User: The target is a 4Fe-4S dicluster domain protein from Archaea, and the binder is a nanobody. Both are numbered sequentially along the chain shown.

Target sequence: MVTGVDDVGLENCIYCGACFRYCSLNAYKELDGMELKALVAAVARIARRGFRPEKDMQVKELLDRCTLQGDCDRVCPAMVRPFLRNKAAKKKIEEAGVCD

Starting binder sequence: QVQLAESGGGLVQAGGSLRLSCAASGRTSSLSSMGWFRQAPGKERDFVAGIPWYPEATYYADSVKGRFTITRDNYKNTLYLQMDSLKPEDTAVYYCKGSWYDYYYGTMLYVWGQGTLVTVSS

Computed backbone of the complex, before any changes:
Amino acid sequence: MVTGVDDVGLENCIYCGACFRYCSLNAYKELDGMELKALVAAVARIARRGFRPEKDMQVKELLDRCTLQGDCDRVCPAMVRPFLRNKAAKKKIEEAGVCD
Amino acid sequence: QVQLAESGGGLVQAGGSLRLSCAASGRTSSLSSMGWFRQAPGKERDFVAGIPWYPEATYYADSVKGRFTITRDNYKNTLYLQMDSLKPEDTAVYYCKGSWYDYYYGTMLYVWGQGTLVTVSS
Repeated sequence: MVTGVDDVGLENCIYCGACFRYCSLNAYKELDGMELKALVAAVARIARRGFRPEKDMQVKELLDRCTLQGDCDRVCPAMVRPFLRNKAAKKKIEEAGVCD
Repeated sequence: QVQLAESGGGLVQAGGSLRLSCAASGRTSSLSSMGWFRQAPGKERDFVAGIPWYPEATYYADSVKGRFTITRDNYKNTLYLQMDSLKPEDTAVYYCKGSWYDYYYGTMLYVWGQGTLVTVSS
């Protein structure tokens, strides 16, 4: 039995976009399914590999809408912790010196 | 808190069917999402199917769509995976996973079952 932080990482994500589509703040309701999939992939890449100001500013603008409410974990069918993904990506952006 | 136990695995010929069960026990009213994963010999554990807390919907890995059906019986606190049209590449240990919000820790926690082996012979 495993409790706490799940070690089944982002590699099990199926890129369904549910974590953004069903955001409790409706912050992403104008994005279509392809845009949501791209956002998931881009945020995951930033979380793993870091922020590239010349390429990732649009992703940062979208990610800034996330207030880390945590409900995204409840809508994730693969339970890969999109909350932690978003939090890690925000930290990478902060480390790169691009702050709100 | 919550414990999960899988059953229903076994040996089956290609084209056959099996139904896996995952019985939840303990404080099951706090369970939110549940799903199935599998791990083939020498490979990493992969998502198979899941039922999130919200919305009321089912999700499947592409490799099993149309062949596998996930259902959840909240009266029996049991998650099911009906596996039809089985192929040798479906051979794996199948794991049940569940999540719940732990009020004491203020975070989502996760639990795995111990797994049930499915072998599909050609």

Every structure and every change in binding discussed here is a computer model's prediction; none has been measured. Take Tyr59→Phe + Lys97→Asn + Tyr110→Thr first. Would you expect that variant to destabilise the complex?

Advisor: Yes, the complex is predicted to be strongly destabilised, so the starting design remains the baseline. In it, Tyr59 in CDR2 rests against the target's Ile14, Cys16 and Pro77. In CDR3, Lys97 forms a salt bridge with target Asp6 and a side-chain hydrogen bond to the backbone of Met79, while Tyr110 touches Asp6, Met79 and Arg81. The model finds no reliable placement for the variant. A likely factor is the loss of lysine's positive charge opposite Asp6, though the three changes can't be separated.

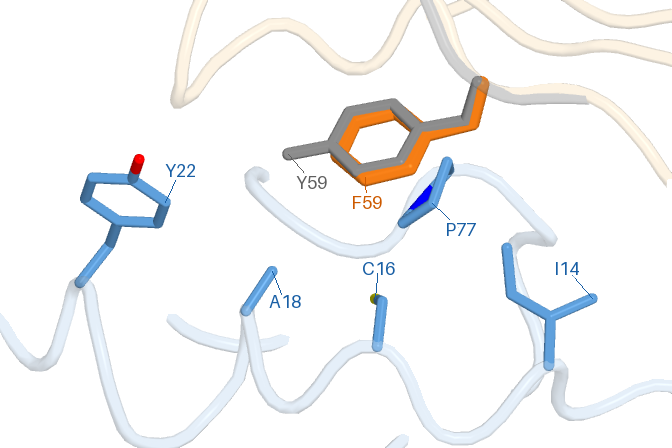
Tyr59→Phe laid onto the earlier design's pose, with the old side chain in gray, the new one in orange and target residues including Ile14, Cys16 and Pro77 in blue. Dashes in these pictures mark polar contacts in a single prediction; the text goes by what most predictions agree on, which may be fewer bonds.

User: If the binder carried Ser33→Arg + Lys97→Tyr + Met108→Ser, would it bind more strongly?

Advisor: No, binding is predicted to be much weaker, and the baseline stands. Ser33 in CDR1 starts with a side-chain hydrogen bond to the backbone of target Arg74 and also touches Met79. Met108 in CDR3 lies against Asp73. With the changes, the pose becomes uncertain. Arginine probably suits position 33 poorly because it brings bulk and positive charge close to the target's own Arg74, and Lys97 is again lost.

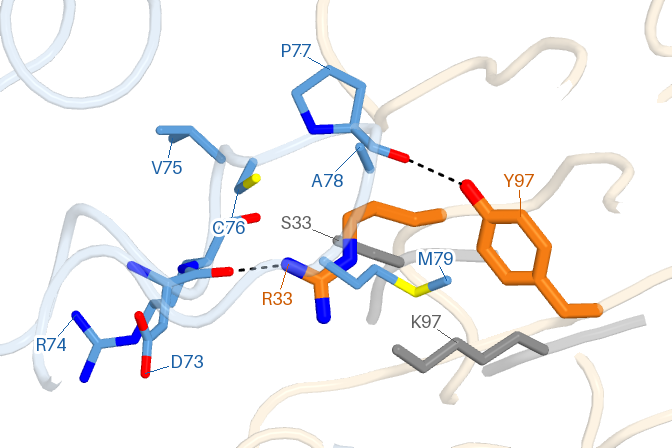
Ser33→Arg and Lys97→Tyr, shown with target residues including Arg74, Pro77 and Met79.

User: Is Gly35→Thr + Tyr54→Leu an improvement or a regression over the baseline?

Advisor: A large regression, by prediction; it isn't carried forward. Gly35, in CDR1, only grazes target Met79, whereas Tyr54, in CDR2, rests on Tyr22 and Val75. The model can't place the variant dependably. Leucine keeps a nonpolar side chain but gives up the aromatic ring facing Tyr22, which may contribute. The added bulk at 35 could matter just as much.

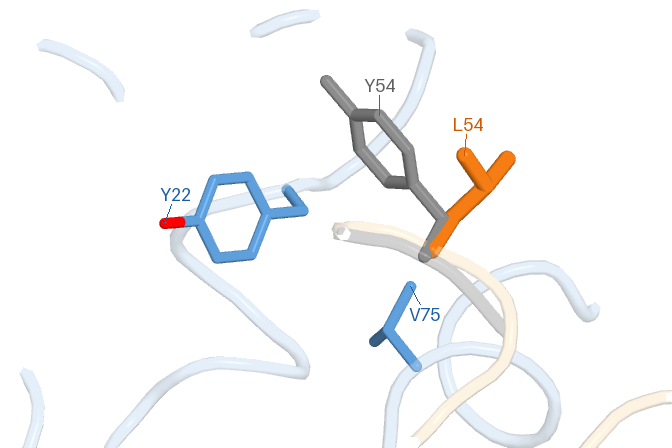
Tyr54→Leu beside the target's Tyr22 and Val75.

User: Next, three CDR3 changes: Lys97→Thr + Met108→Asp + Tyr110→Val. Do they destabilise the complex?

Advisor: Yes, the model expects a less stable complex, and the baseline is kept. This time the pose can be read. Thr97 still touches Met79 but has no salt bridge to Asp6. Asp108 sits near the target's Asp73, a like charge, although its backbone hydrogen-bonds to Arg81. Val110 keeps only Arg81 of tyrosine's three contacts. Elsewhere, Phe47 loses Pro77 and Tyr54 loses Tyr22. The less favorable charge pairing probably contributes.

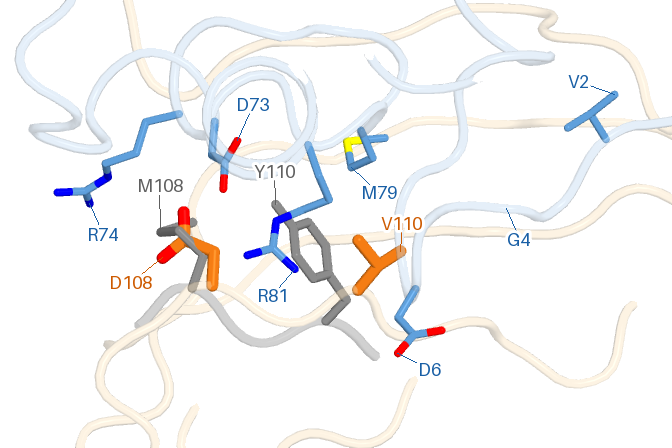
Tyr110→Val and Met108→Asp, with target residues including Asp6, Asp73, Met79 and Arg81.

User: Would Ser29→Glu + Ser32→Asp + Pro52→Ile + Ser99→Gly make binding stronger?

Advisor: Yes, stronger binding is predicted, and this variant becomes the new baseline. In CDR1, Ser32 merely brushed target Arg74; Asp32 rests on it and forms a salt bridge. In CDR2, Ile52 keeps proline's contacts with Val75 and Pro77 and adds Tyr22. Glu29 has no steady contact, and Gly99 touches Met79 less than serine did. Trp100 gains Val2, while Ser33 loses its contacts with Arg74 and Met79, and Phe37 loses Asn12. The new opposite-charge pair is a plausible source of the gain, but the changes came together.

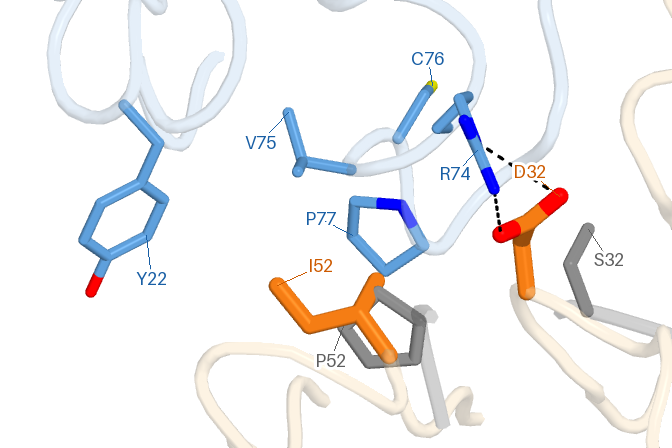
Pro52→Ile and Ser32→Asp near target residues including Tyr22, Arg74, Val75 and Pro77.

User: From that baseline, is Ile52→Leu + Tyr59→Arg + Tyr110→Phe an improvement or a regression?

Advisor: A regression, and a large one in the model's estimate; the baseline doesn't move. Ile52 covers Tyr22, Val75 and Pro77, Tyr59 lies on Ile14, Cys16 and Pro77, and Tyr110 touches Met79 and Arg81. No trustworthy pose emerges for the variant. Arg59 would put a charge against a largely nonpolar patch, a reasonable suspect, but the other two changes can't be cleared.

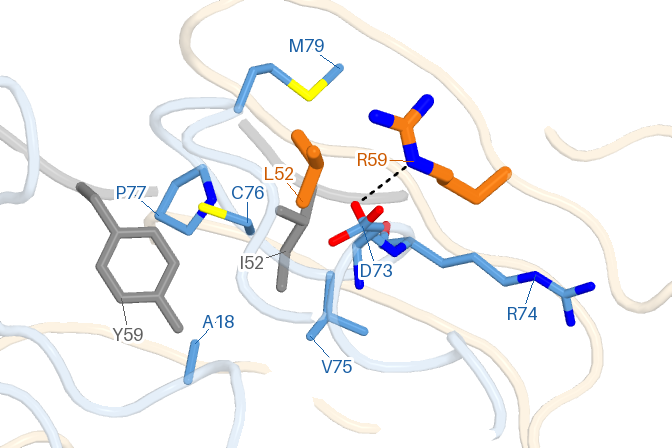
Ile52→Leu and Tyr59→Arg, with target residues including Arg74, Val75, Pro77 and Met79.

User: Would Ser33→Ala + Ala57→Glu destabilise the complex?

Advisor: No, the complex is predicted to be more stable, and the variant becomes the baseline. Ser33 was only grazing Cys76 and Met79; Ala33 settles against Met79. In CDR2, Ala57 had no steady contact, whereas Glu57 rests on target Tyr22 and hydrogen-bonds to it. Trp100 loses Val2. A small nonpolar residue facing methionine and a polar partner for tyrosine both make chemical sense, though their shares of the gain are unknown.

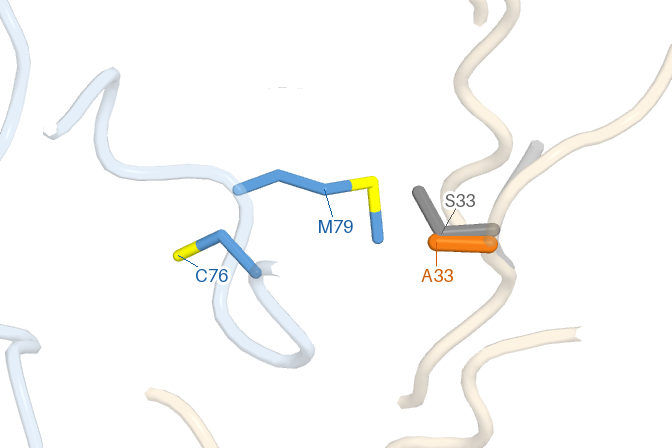
Ser33→Ala beside the target's Cys76 and Met79.

User: If the binder then carried Pro55→Phe + Gly98→Val, would it bind more tightly?

Advisor: No, it is predicted to bind more weakly, so the baseline stays. Pro55 in CDR2 rests on Tyr22; Phe55 keeps that and adds Val75. In CDR3, Val98 grazes Met79 just as glycine did. The one listed loss is a hydrogen bond between Thr107 and target Arg81. That may account for part of the drop, but the contacts don't explain it fully: a larger aromatic surface brings no predicted benefit here.

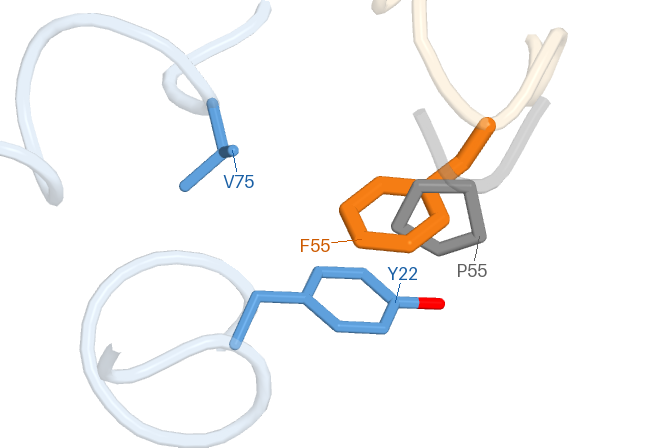
Pro55→Phe beside the target's Tyr22 and Val75.

User: How does Asp32→Asn + Tyr59→Ala compare with the baseline, better or worse?

Advisor: Worse, according to the prediction, and it is not adopted. Asn32 makes a side-chain hydrogen bond to the backbone of Arg74 but can't replace aspartate's salt bridge. Ala59 still reaches Ile14 and Pro77 but loses Cys16. Pro55 gains Val75, while Phe37 loses Ala78 and Tyr103 loses a hydrogen bond to Arg74. The missing charge and the smaller side chain at 59 both plausibly weaken the interface.

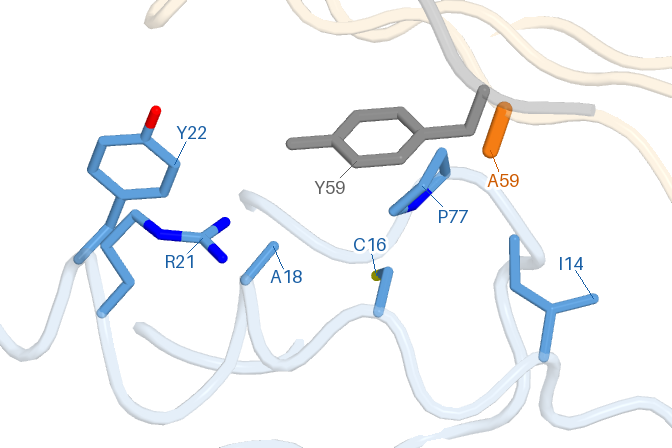
Tyr59→Ala, with target residues including Ile14, Cys16 and Pro77.

User: Asp32→Glu keeps the negative charge. Combined with Pro55→Ile + Lys97→Thr + Gly98→Asp, does it destabilise the complex?

Advisor: Yes, heavily, by the model's reckoning, and the baseline is unchanged. Asp32 holds Arg74, Pro55 covers Tyr22, Lys97 rests on Met79 and Gly98 grazes it. None of the replacements can be positioned with confidence. Putting Asp98 near nonpolar Met79 looks unfavorable, but that is only one of four changes. The result doesn't show that glutamate itself fails at 32.

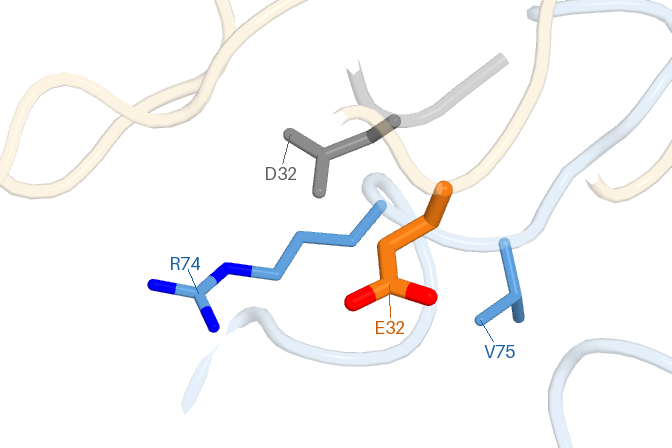
Asp32→Glu beside the target's Arg74 and Val75.

User: Would Gly98→Val + Gly99→Trp + Tyr110→Asn strengthen binding?

Advisor: No, much weaker binding is predicted, and the baseline holds. Both glycines just touch Met79, and Tyr110 rests on Met79 and Arg81. The variant has no dependable pose. Tryptophan is far larger than glycine and may not fit at 99, while asparagine gives up tyrosine's aromatic ring. Which change does most of the damage is unclear.

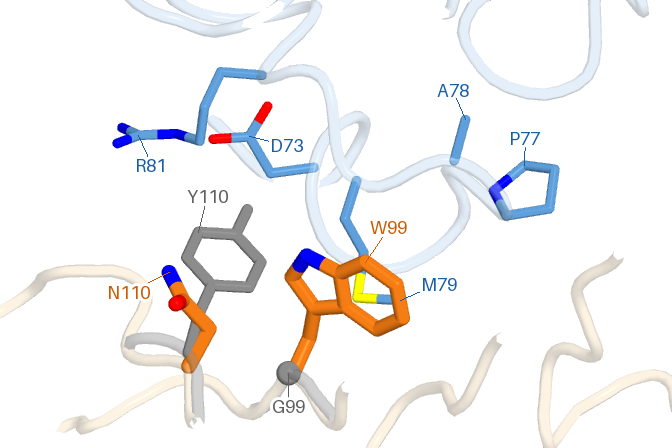
Tyr110→Asn and Gly99→Trp laid onto the earlier design's pose, with target residues including Pro77, Met79 and Arg81.

User: Leu31→Tyr + Asp32→Ser + Ile52→Val + Glu57→Pro: improvement or regression?

Advisor: A predicted regression; the baseline remains. Ser32 still touches Arg74 but has no salt bridge. Val52 retains Val75 and Pro77, Tyr31 finds no steady contact, and Pro57 only skims Tyr22, without glutamate's hydrogen bond. New contacts appear from Trp100 and Val111 to Val2, and from the backbone of Tyr110 to that of Thr3. Phe47 loses Asn12, and Thr107 loses its hydrogen bond to Arg81. The lost polar and charged interactions may outweigh the gains.

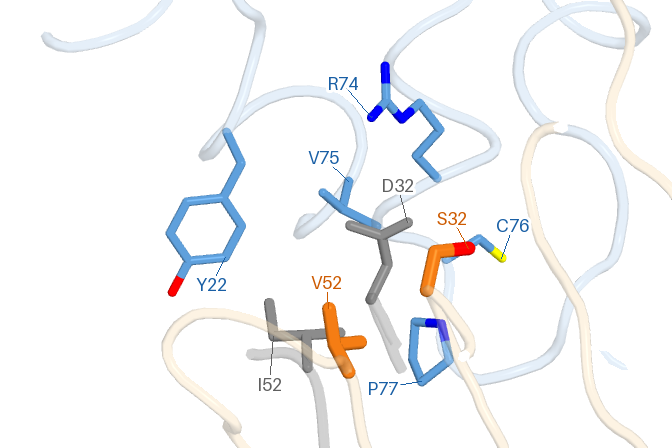
Ile52→Val and Asp32→Ser, with target residues including Arg74, Val75 and Pro77.

User: Would you expect Asp32→Ser + Ala33→Ser + Glu57→Pro to destabilise the complex?

Advisor: Yes, a large loss of stability is predicted, and the baseline is retained. Ser32 rests on Arg74 and its side chain hydrogen-bonds to that residue's backbone, but the salt bridge is gone. Ser33 still lies against Met79, and Pro57 against Tyr22, minus the hydrogen bond. Losing the charge pair probably hurts, yet the contacts alone don't explain so large a drop.

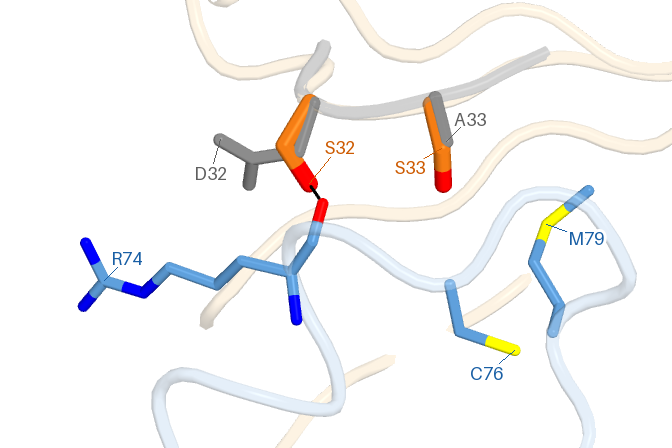
Ala33→Ser and Asp32→Ser, with the target's Arg74, Cys76 and Met79.

User: If the binder carried Gly35→Ile + Tyr54→Trp + Tyr59→Phe + Met108→Phe, would binding get stronger?

Advisor: No, it is predicted to weaken greatly, leaving the baseline in place. There, Gly35 grazes Met79, Tyr54 grazes Val75, Tyr59 covers Ile14, Cys16 and Pro77, and Met108 rests on Asp73 and Arg74. The variant's pose is too uncertain to interpret. Three of the changes add bulk, which may crowd the interface. Phe59 removes only a hydroxyl, but its own effect is not isolated.

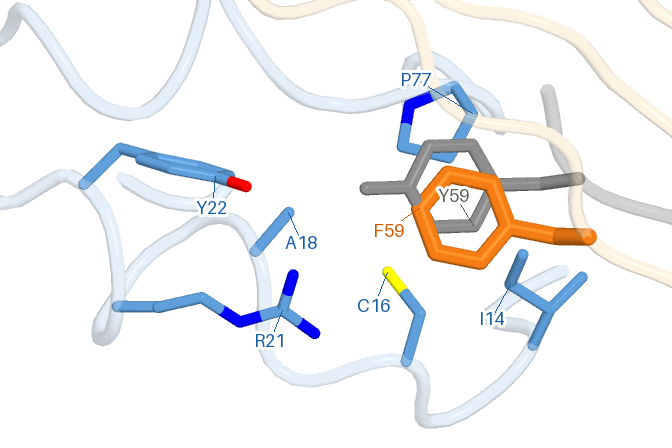
Tyr59→Phe, with target residues including Ile14, Cys16 and Pro77.

User: Is Asp32→Ile + Ile52→Ala better or worse than the baseline?

Advisor: Far worse, the model predicts, so it is dropped. Asp32 has its salt bridge with Arg74, and Ile52 covers Val75 and Pro77. The model has no firm placement for the variant. Isoleucine can't pair with arginine's charge, and alanine offers less nonpolar surface than isoleucine, so both changes plausibly harm binding.

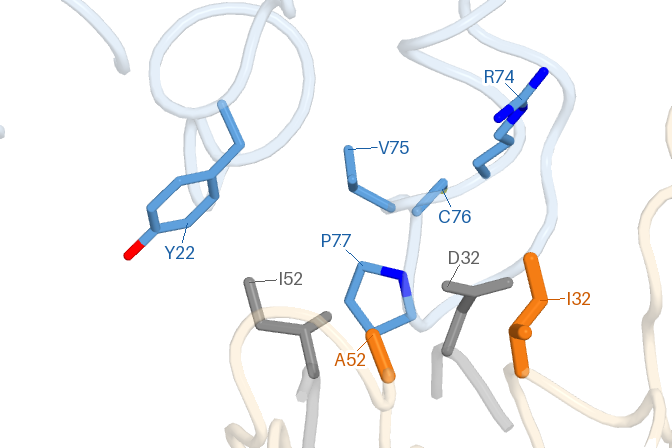
Ile52→Ala and Asp32→Ile, with target residues including Arg74, Val75 and Pro77.

User: Would Thr28→Ala + Met34→Ile + Tyr54→Arg destabilise the complex?

Advisor: No, the prediction is a more stable complex, and this variant becomes the baseline. The contacts don't explain why. Ala28, like threonine, has no steady contact, and Ile34 grazes Met79 as methionine did. Arg54 gives up a glancing touch on Val75 and sits near the target's Arg74, a like charge that would not normally be expected to help. The backbone of Tyr110 gains a hydrogen bond to that of Thr3, while Thr107 loses its bond to Arg81.

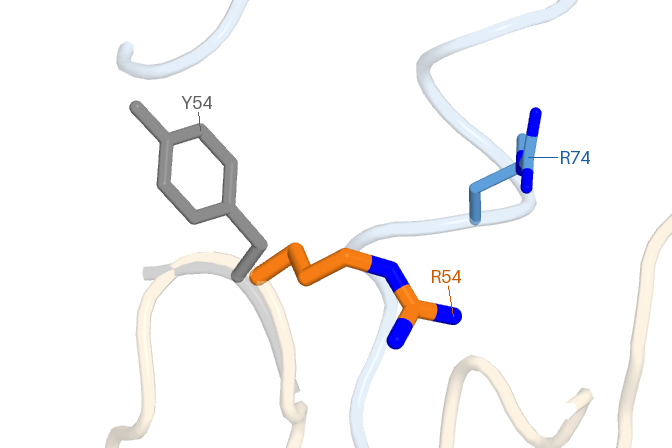
Tyr54→Arg beside the target's Arg74.

User: From there, would Asp32→Ile + Ile52→Leu + Tyr101→His + Tyr103→His bind more strongly?

Advisor: No, far weaker binding is predicted, and the baseline stays. Ile32 still touches Arg74 without the salt bridge, and Leu52 keeps Val75 and Pro77. His101 holds its place on Arg74 and adds a hydrogen bond; His103 loses a faint touch there. Thr107 regains Arg81, but Phe47 loses Asn12, Tyr110 loses its backbone bond to Thr3, and Arg54 moves away from Arg74. Losing aspartate's charge is a likely contributor.

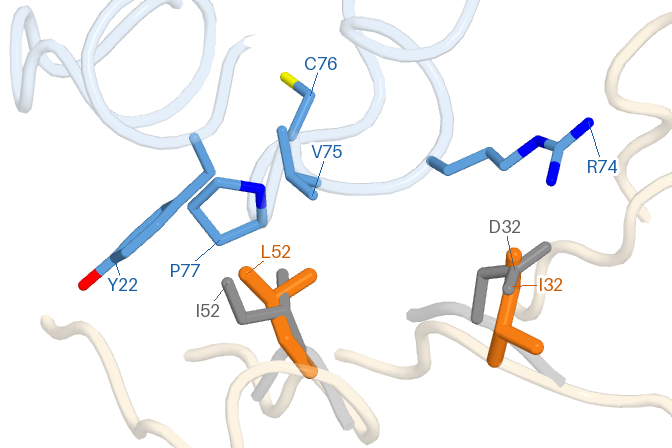
Ile52→Leu and Asp32→Ile, with target residues including Arg74, Val75 and Pro77.

User: And Ile34→Leu + Tyr59→Lys + Leu109→Tyr, improvement or regression?

Advisor: A steep regression, by prediction; the baseline is kept. Ile34 grazes Met79, Tyr59 covers Ile14, Cys16 and Pro77, and Leu109 in CDR3 rests on Val2. The modelled pose is unreliable. Lys59 would set a positive charge against a mostly nonpolar patch, which may be costly, though the other changes could contribute.

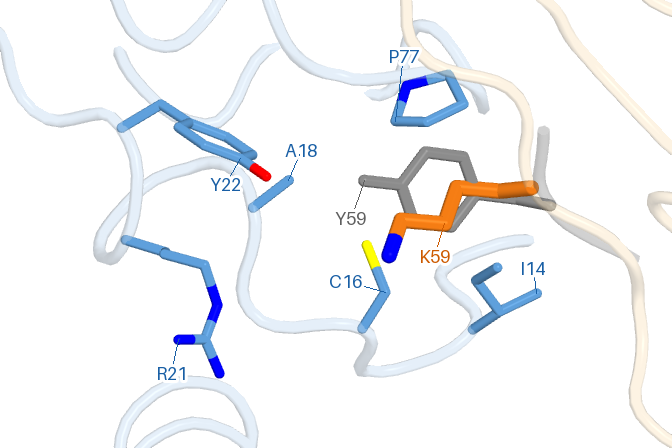
Tyr59→Lys, with target residues including Ile14, Cys16 and Pro77.

User: Which design is best overall, then?

Advisor: The variant that brought in Thr28→Ala + Met34→Ile + Tyr54→Arg, on top of the two earlier sets of changes carried forward. It is predicted to bind far better than the starting design.

Final binder sequence: QVQLAESGGGLVQAGGSLRLSCAASGRAESLDAIGWFRQAPGKERDFVAGIIWRPEETYYADSVKGRFTITRDNYKNTLYLQMDSLKPEDTAVYYCKGGWYDYYYGTMLYVWGQGTLVTVSS

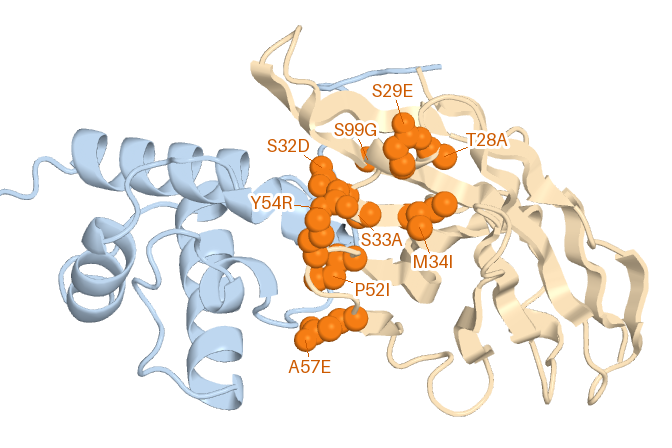
The whole final complex, with the target in pale blue, the binder in pale orange and the side chains that differ from the start as orange spheres.

User: What does this target seem to want from a binder?

Advisor: The predictions favor a nonpolar core with a few well-placed polar contacts. Tyr59 anchors the patch of Ile14, Cys16 and Pro77; phenylalanine, alanine, arginine and lysine there all appear only in losing variants. Framework Phe47 covers the same region and reaches Asn12 and Ala78. Position 52 favors isoleucine against Val75 and Pro77, with leucine, valine and alanine all in weaker combinations.

Around that core, position 32 favors aspartate, which pairs with Arg74. Asparagine, serine and isoleucine lose that salt bridge or come without a reliable pose, while glutamate remains unresolved. Position 33 wants something small, and alanine against Met79 does best so far. Glu57 adds a hydrogen bond to Tyr22.

In CDR3, Lys97 and Tyr110 are best left alone, since every variant replacing either one loses. Leu109, Trp100 and Val111 give Val2 nonpolar company, and Met108 rests on Asp73 and Arg74. The model also favors keeping Pro55 on Tyr22 and glycine at 35, 98 and 99.

What to avoid, then, is charge against the nonpolar patch at 59, negative charge near Asp73, and bulk at 33 or at those glycines. These lessons carry doubt, because the changes always came in groups. Arg54 is a caution too: it belongs to the best design, yet its contacts don't show why.